# Side-chain swaps in a minibinder against a 3-hydroxyacyl-CoA dehydrogenase domain

The target is a 3-hydroxyacyl-CoA dehydrogenase C-terminal domain-containing protein from Obtectomera, and the sequence here may be just one domain of it. The site is a broad, largely hydrophobic surface of helices and loops, with some polar and charged residues mixed in.

Target sequence: MYPNYEKNGDASAKDIDVAMKLGAGIPMGPLELADFTGLDTKQAILNVMLQTTGDPVFKPIPLLDKMVKEGKYGRKTGEGIYNY

Starting binder, a helical minibinder of 79 residues: MSALELISELASDELDEFAEELEKVMSISPIKKAIKKLKKLEKDDSISDDKKKRIKDAIEILERAVAMYEMYMKIKNNQ

Here is the predicted structure of the unmutated complex.
Amino acid sequence: MYPNYEKNGDASAKDIDVAMKLGAGIPMGPLELADFTGLDTKQAILNVMLQTTGDPVFKPIPLLDKMVKEGKYGRKTGEGIYNY
Amino acid sequence: MSALELISELASDELDEFAEELEKVMSISPIKKAIKKLKKLEKDDSISDDKKKRIKDAIEILERAVAMYEMYMKIKNNQ
């Protein structure tokens, strides 16, 4: 079953993930990877790292903030950047 | 207490979970190469604004993944 990407701008996400799989030879695209590793887990870690280091590389990612606020944590909830 | 020690105390379970899930899929070196390619694409004016927005999202996701994984390795190597 393909991820459903047609209604929520997921077509652009799919385009980037496909391009990176083919062009960089990675087995999973970046947006797919975010859903696989858990959006809520990633944001929790980033918050701790930003608070402890002050390094802007750990700034919250707006897309992940939005998804987590909506209860969309990725594969484990059936919804994230993609629908599963 | 150092930042490394504080992160270990506050987020080690979450960081372990993240690292274990990432290791199921790929190592960091291909991710760093992917970031370089995405940054070149972000600068390409022929790419639509919708795709550039998704490229920026992908870069942010991958850069944070690398930073978190490298922090995990620092904590692990200090033990």

All structures and binding effects below are computational predictions, with no experimental measurements behind them. Each design makes one or two swaps in the best binder so far, called the template, and is compared with it. Swaps always refer to binder residues.

## 1. K37Q

Binder Lys37, in helix 3, lies against target Gly23 and Ala24 and hydrogen-bonds to the Gly23 backbone. Swapping it for glutamine leaves predicted affinity about the same. Gln37 keeps only the Ala24 contact, which suggests the hydrogen bond adds little. The starting binder remains the template.

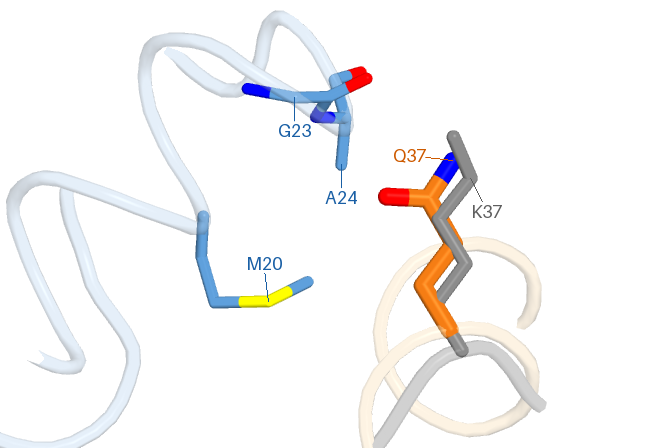
K37Q beside target Met20, Gly23 and Ala24, with the old side chain in gray, the new one in orange and target residues in blue. Dashes in these pictures mark polar contacts in a single prediction; the text follows the consensus of the predictions, so the two can differ.

## 2. E21K

Glu21, in binder helix 2, only grazes target Phe36 and Thr37. The predicted effect of reversing its charge is positive. Lys21 rests against both residues, perhaps because its longer hydrocarbon stem suits the aromatic ring better than a carboxylate does. Elsewhere, binder Phe18 gains contact with target Lys42, while helix 4 loses contacts with target Val57. E21K joins the template.

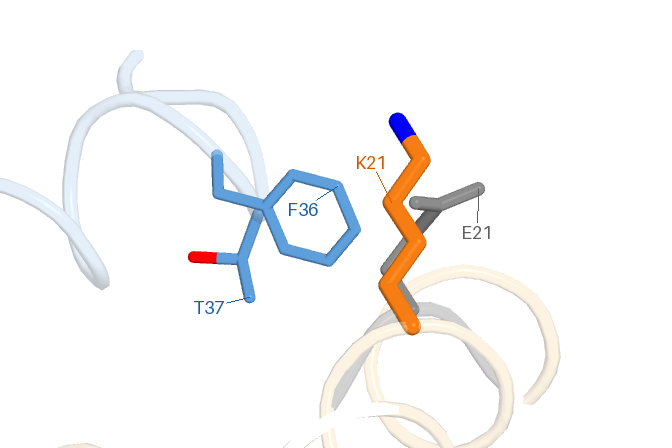
E21K next to target Phe36 and Thr37.

## 3. R54T/M68I

In binder helix 4, Arg54 touches target Ser12, Ala13, Ile16 and Leu31, while Met68 touches target Lys42, Ile45, Leu46 and Met49. Together, these swaps are expected to enhance affinity.

Thr54 keeps Ser12 and Ile16, and Ile68 keeps its hydrophobic partners. Target Lys42 leaves position 68 and hydrogen-bonds to the backbone of binder Ile61. Shorter, branched side chains may let the helix settle more snugly, though neither swap can be credited alone. Both carry forward.

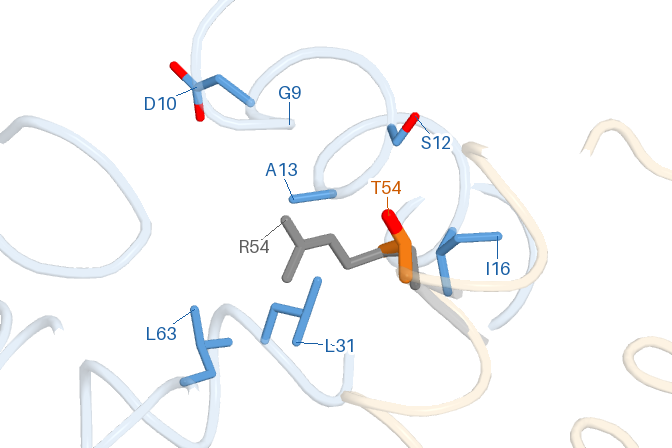
R54T among target residues including Ser12, Ala13, Ile16 and Leu31.

## 4. M73E

Met73, in binder helix 4, makes no consistent contact with the target. The predicted effect of glutamate here is neutral. Glu73 finds no partner either, as you might expect outside the interface, and the template keeps methionine.

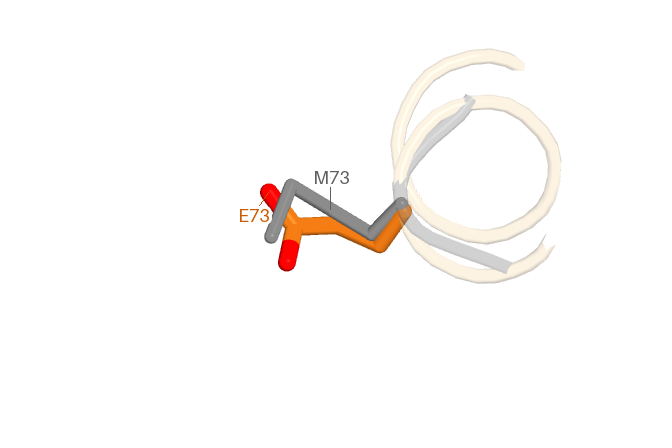
M73E, with no target residue near enough to be drawn.

## 5. L15R/R64V

Binder Leu15, in helix 2, sits against target Ile45 and Met49. Binder Arg64, in helix 4, lies along target Leu46, Lys59 and Ile61 and hydrogen-bonds to the loop backbone at Val57 and Lys59. This pair of swaps is expected to reduce affinity sharply.

Arg15 loses Met49 and brings charge to a greasy patch. Val64 touches target Lys42 and Leu46, but its side chain cannot hydrogen-bond to the loop. Either loss could outweigh the relief of removing a positive charge near target Lys59. Neither swap is kept.

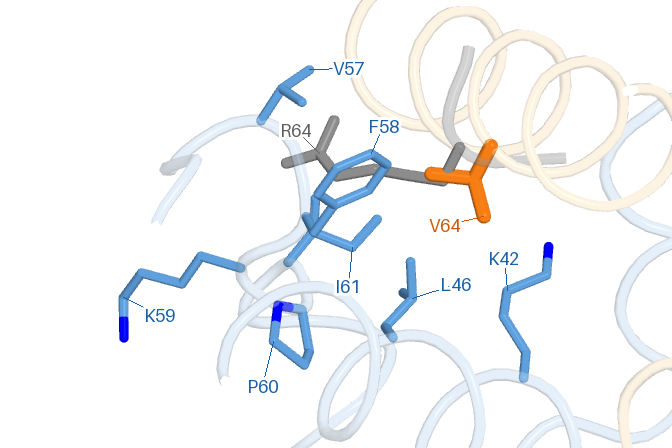
R64V with target Lys42, Leu46 and the loop from Val57 to Ile61.

## 6. D57N

Asp57, in binder helix 4, leans on target Leu63. Predicted affinity hardly moves with asparagine. The similarly shaped Asn57 makes the same contact, so the charge seems unimportant. The template stays as it is.

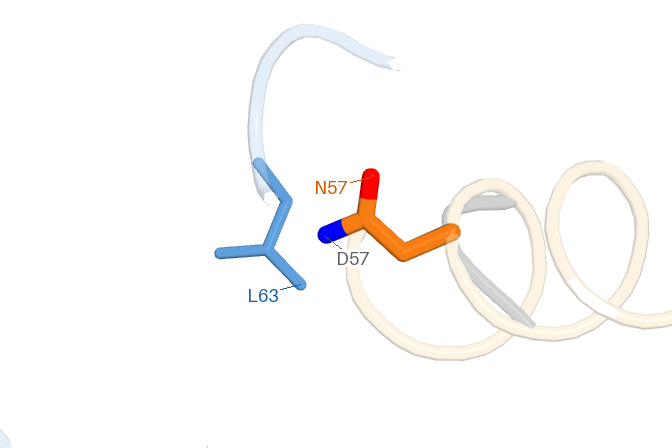
D57N beside target Leu63.

## 7. K21E

This swap returns binder Lys21, which contacts target Phe36 and Thr37, to glutamate. The predicted effect is negative, in agreement with design 2. Glu21 touches both residues this time, so the contacts don't explain the difference, and charge may be what matters. Lys21 stays.

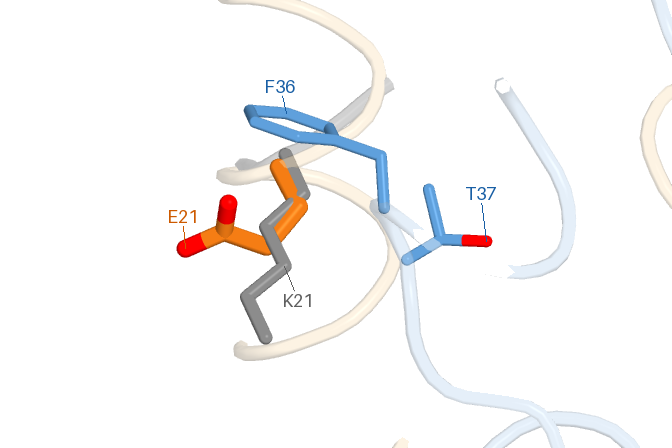
K21E alongside target Phe36 and Thr37.

## 8. K21S/T54I

Binder Lys21 rests on target Phe36 and Thr37, and binder Thr54 on target Ser12 and Ile16. Swapping both has essentially no predicted effect.

Ser21 keeps the same partners, Ile54 adds target Tyr5, Gly9 and Ala13, and binder Glu17 forms a salt bridge with target Lys76. Both swaps may be harmless, or a gain at one may cancel a loss at the other. The template is unchanged.

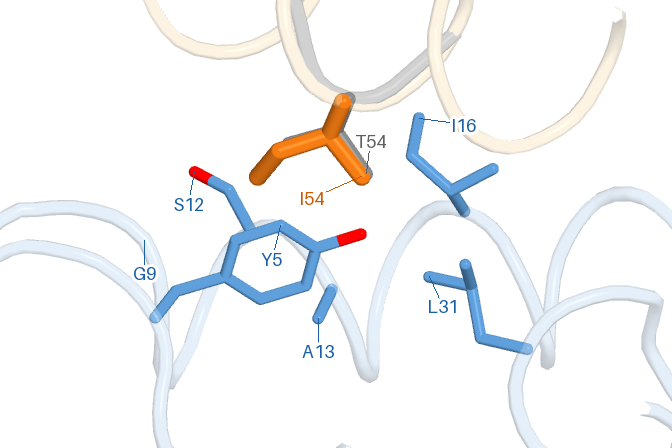
T54I surrounded by target Tyr5, Gly9, Ser12, Ala13, Ile16 and Leu31.

## 9. F18Y

The ring of binder Phe18, in helix 2, meets target Thr37, Lys42 and Ile45. Adding a hydroxyl is expected to leave affinity much as it is. Tyr18 has the same neighbors, which suggests the ring does the work and the hydroxyl is merely tolerated. The template retains Phe18.

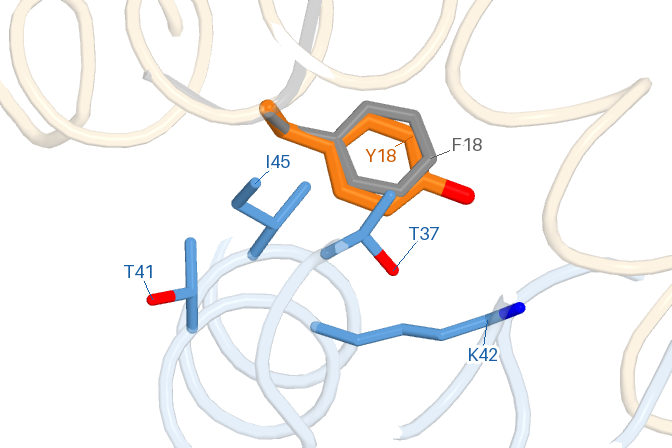
F18Y with target Thr37, Thr41, Lys42 and Ile45.

## 10. A11K/M26Q

Both positions are in binder loops. Ala11 touches target Val48, and Met26 nestles among target Ile26, Pro27, Met28 and Leu33. For this pair, the predicted effect is negative.

Lys11 keeps Val48 and adds target Ala44, while Gln26 loses Met28 and Leu33. A polar amide is plausibly a poor substitute for methionine in this hydrophobic cluster, although the lysine may share the blame. Both swaps are dropped.

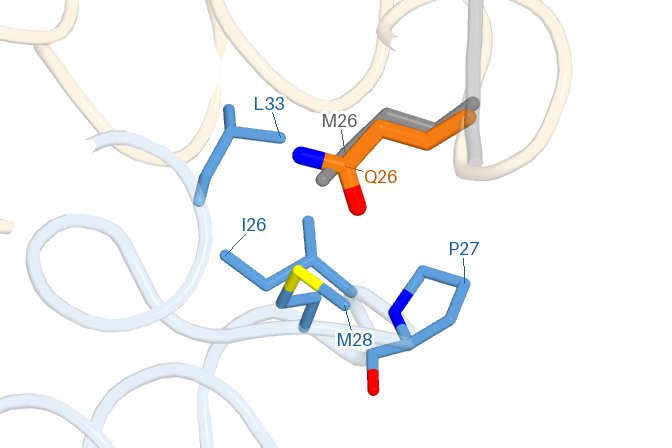
M26Q near target Ile26, Pro27, Met28 and Leu33.

## 11. M26F/A58V

Binder Met26, in that same cluster, is now swapped along with Ala58, which faces target Pro30 from helix 4. The predicted effect is strongly negative.

Phe26 loses target Pro27, Val58 adds target Leu31, and binder Phe18 and Val25 lose target Lys42 and Leu33, respectively. Both replacements are hydrophobic, so I suspect shape: extra bulk at either position could disturb the neighboring fit. The template takes neither.

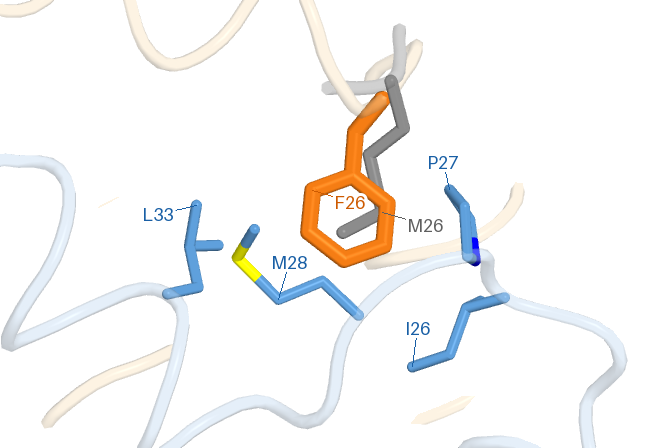
M26F with target Ile26, Pro27, Met28 and Leu33.

## 12. K21F/R64Q

Binder Lys21 contacts target Phe36 and Thr37, while binder Arg64 spans target Leu46 and the Val57 to Ile61 loop. These swaps are expected to reduce affinity by a large margin.

Phe21 trades Thr37 for target Met28 and Leu33. Gln64 keeps Leu46 and the backbone hydrogen bonds but no longer lies against Lys59 and Ile61. Binder Ala11, Leu15 and Phe18 also lose contacts. Arginine's reach or charge may matter beyond its hydrogen bonds, or the new ring may displace helix 2. Neither swap carries forward.

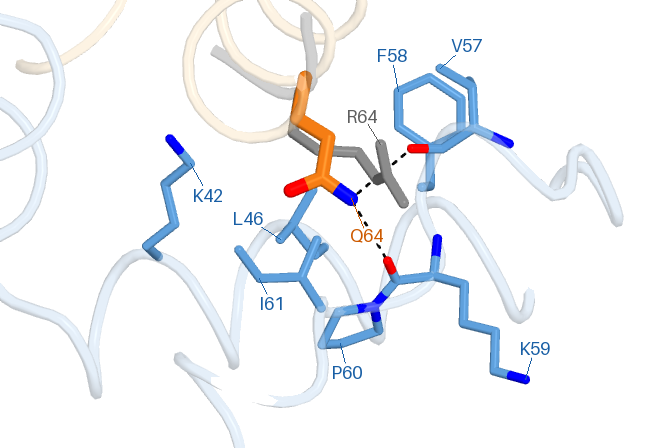
R64Q beside target Lys42, Leu46 and the Val57 to Ile61 loop.

## 13. T54Q

Binder Thr54 sits against target Ser12 and Ile16. Glutamine in its place is expected to reduce affinity. Gln54 touches the same residues, though binder Lys51 fits less closely against target Asp15. Given designs 3 and 8, this spot may prefer a compact, β-branched side chain to a long, flexible one. Thr54 stays.

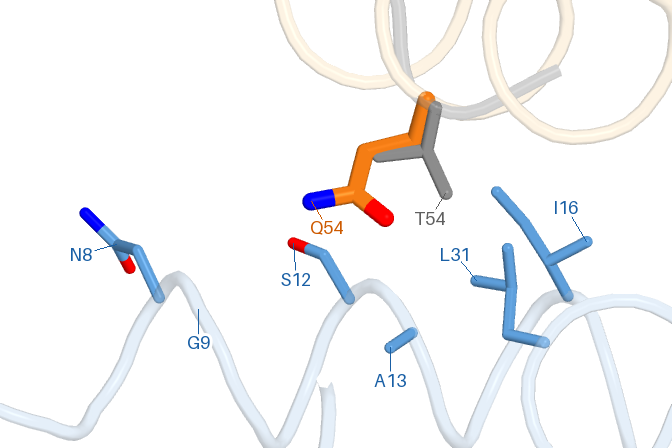
T54Q among target residues including Ser12, Ala13 and Ile16.

## 14. A3I

Ala3, in binder helix 1, just brushes target Thr52 and Thr53. With isoleucine, the predicted effect is positive. Ile3 still makes only glancing contact with those threonines, so the contacts offer no clear explanation. A3I enters the template.

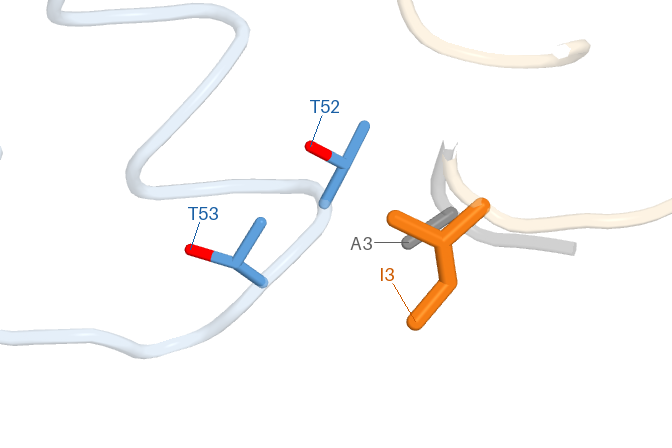
A3I near target Thr52 and Thr53.

## 15. A65T

Ala65, in binder helix 4, scarcely reaches target Lys42. No real change in affinity is predicted for threonine. Thr65 hydrogen-bonds to Lys42, but that lysine loses its bond to the backbone of binder Ile61 and its contact with binder Phe18. It looks like an even trade, and the template keeps Ala65.

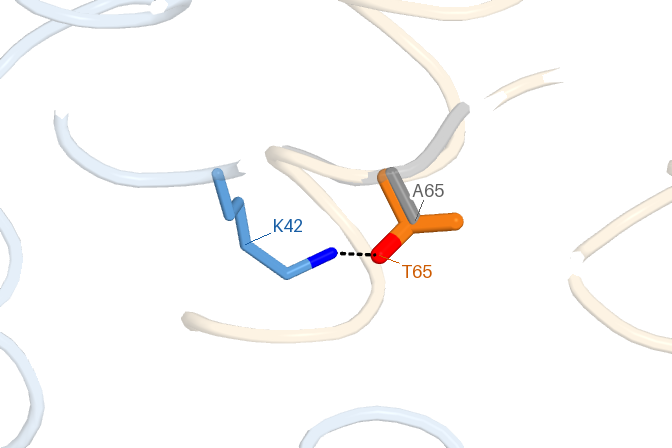
A65T next to target Lys42.

## 16. E17Q

In the current template, Glu17 of helix 2 hydrogen-bonds to target Thr41 and forms a salt bridge with target Lys76. Removing its charge leaves predicted affinity roughly level. Gln17 loses both interactions and only skims Thr41, so they may gain little over contact with water. The swap is not adopted.

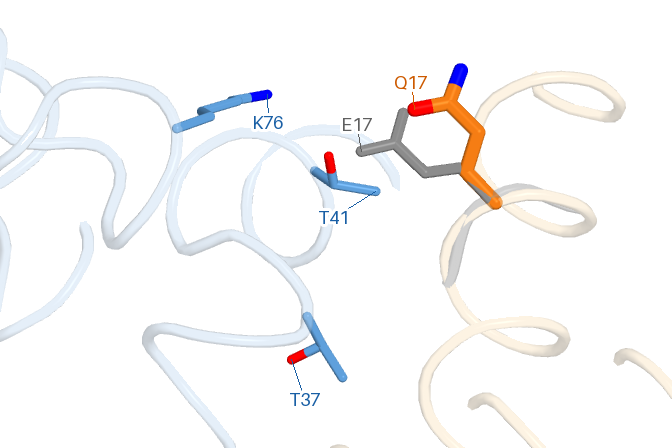
E17Q with target Thr37, Thr41 and Lys76.

## 17. L22A

Leu22, in binder helix 2, presses against target Leu33. Trimming it to alanine has a strongly negative predicted effect. Ala22 makes no lasting target contact, and binder Phe18, Val25 and Met26 lose target Lys42, Leu33 and Ile26, respectively. The leucine probably both fills hydrophobic space and supports its neighbors. It stays in the template.

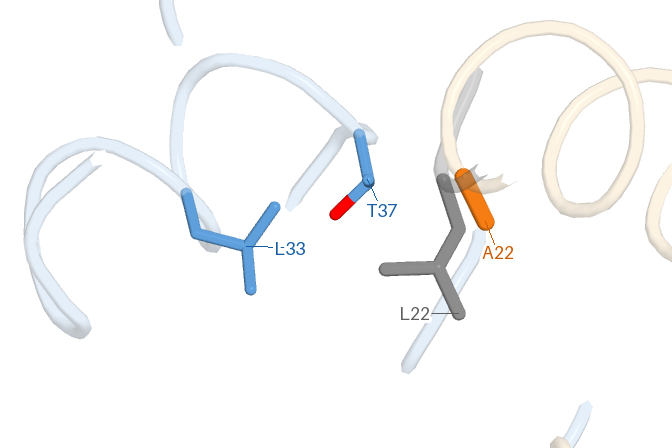
L22A beside target Leu33 and Thr37.

## 18. L15V/I68W

Binder Leu15 and Ile68 converge on target Ile45 and Met49, with Ile68 also touching target Leu46. This design is expected to reduce affinity greatly. Its binding position cannot be modelled reliably, so the new contacts are unknown. Tryptophan may be too large for the space, or valine too short to fill its share. Both swaps are discarded.

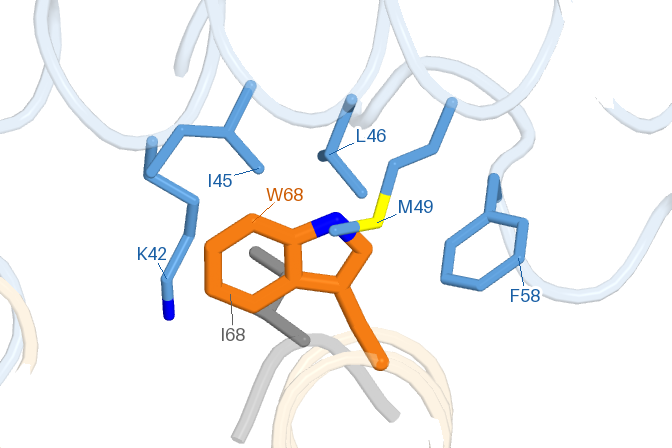
I68W laid onto the template's pose, with target Lys42, Ile45, Leu46, Met49 and Phe58.

## The best design and what the target wants

The best binder is design 14, which carries A3I/E21K/R54T/M68I. Together these swaps are expected to enhance affinity greatly over the start, and the interface is predicted with confidence.

Final sequence: MSILELISELASDELDEFAEKLEKVMSISPIKKAIKKLKKLEKDDSISDDKKKTIKDAIEILERAVAIYEMYMKIKNNQ

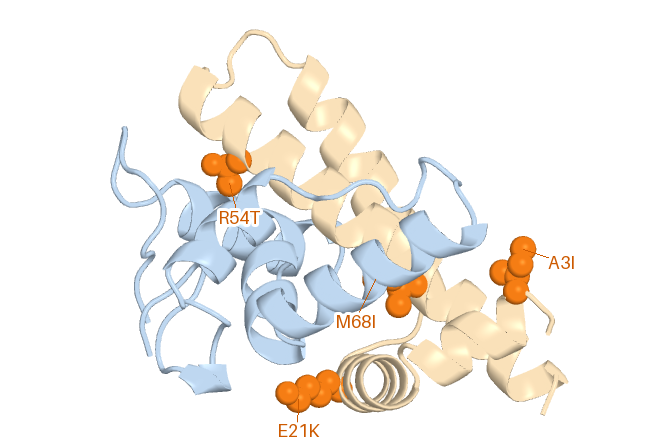
The final complex, with the target in pale blue, the binder in pale orange and side chains that differ from the start as orange spheres.

The predictions favor a closely fitted hydrophobic face on binder helices 2 and 4. The clearest case is Leu22 against target Leu33. Paired swaps also point to keeping a flexible, nonpolar Met26 at the target's Ile26 to Met28 loop, medium aliphatic side chains at binder positions 15 and 68 over target Ile45 and Met49, and a small Ala58 opposite target Pro30. At binder position 18, either phenylalanine or tyrosine serves.

Around that core, the predictions favor binder Lys21 over glutamate, Thr54 over glutamine and Ile3 over alanine. Arg64 looks worth keeping against the target's Val57 to Ile61 loop, although it is never swapped alone. The polar interactions of binder positions 17, 37 and 65 make little predicted difference.

The changes to avoid, going by these predictions, are shrinking Leu22 to alanine, putting an acid at 21 or a long polar side chain at 54 and, less certainly, bringing charge, polarity or extra bulk into the hydrophobic positions 15, 26, 58 and 68.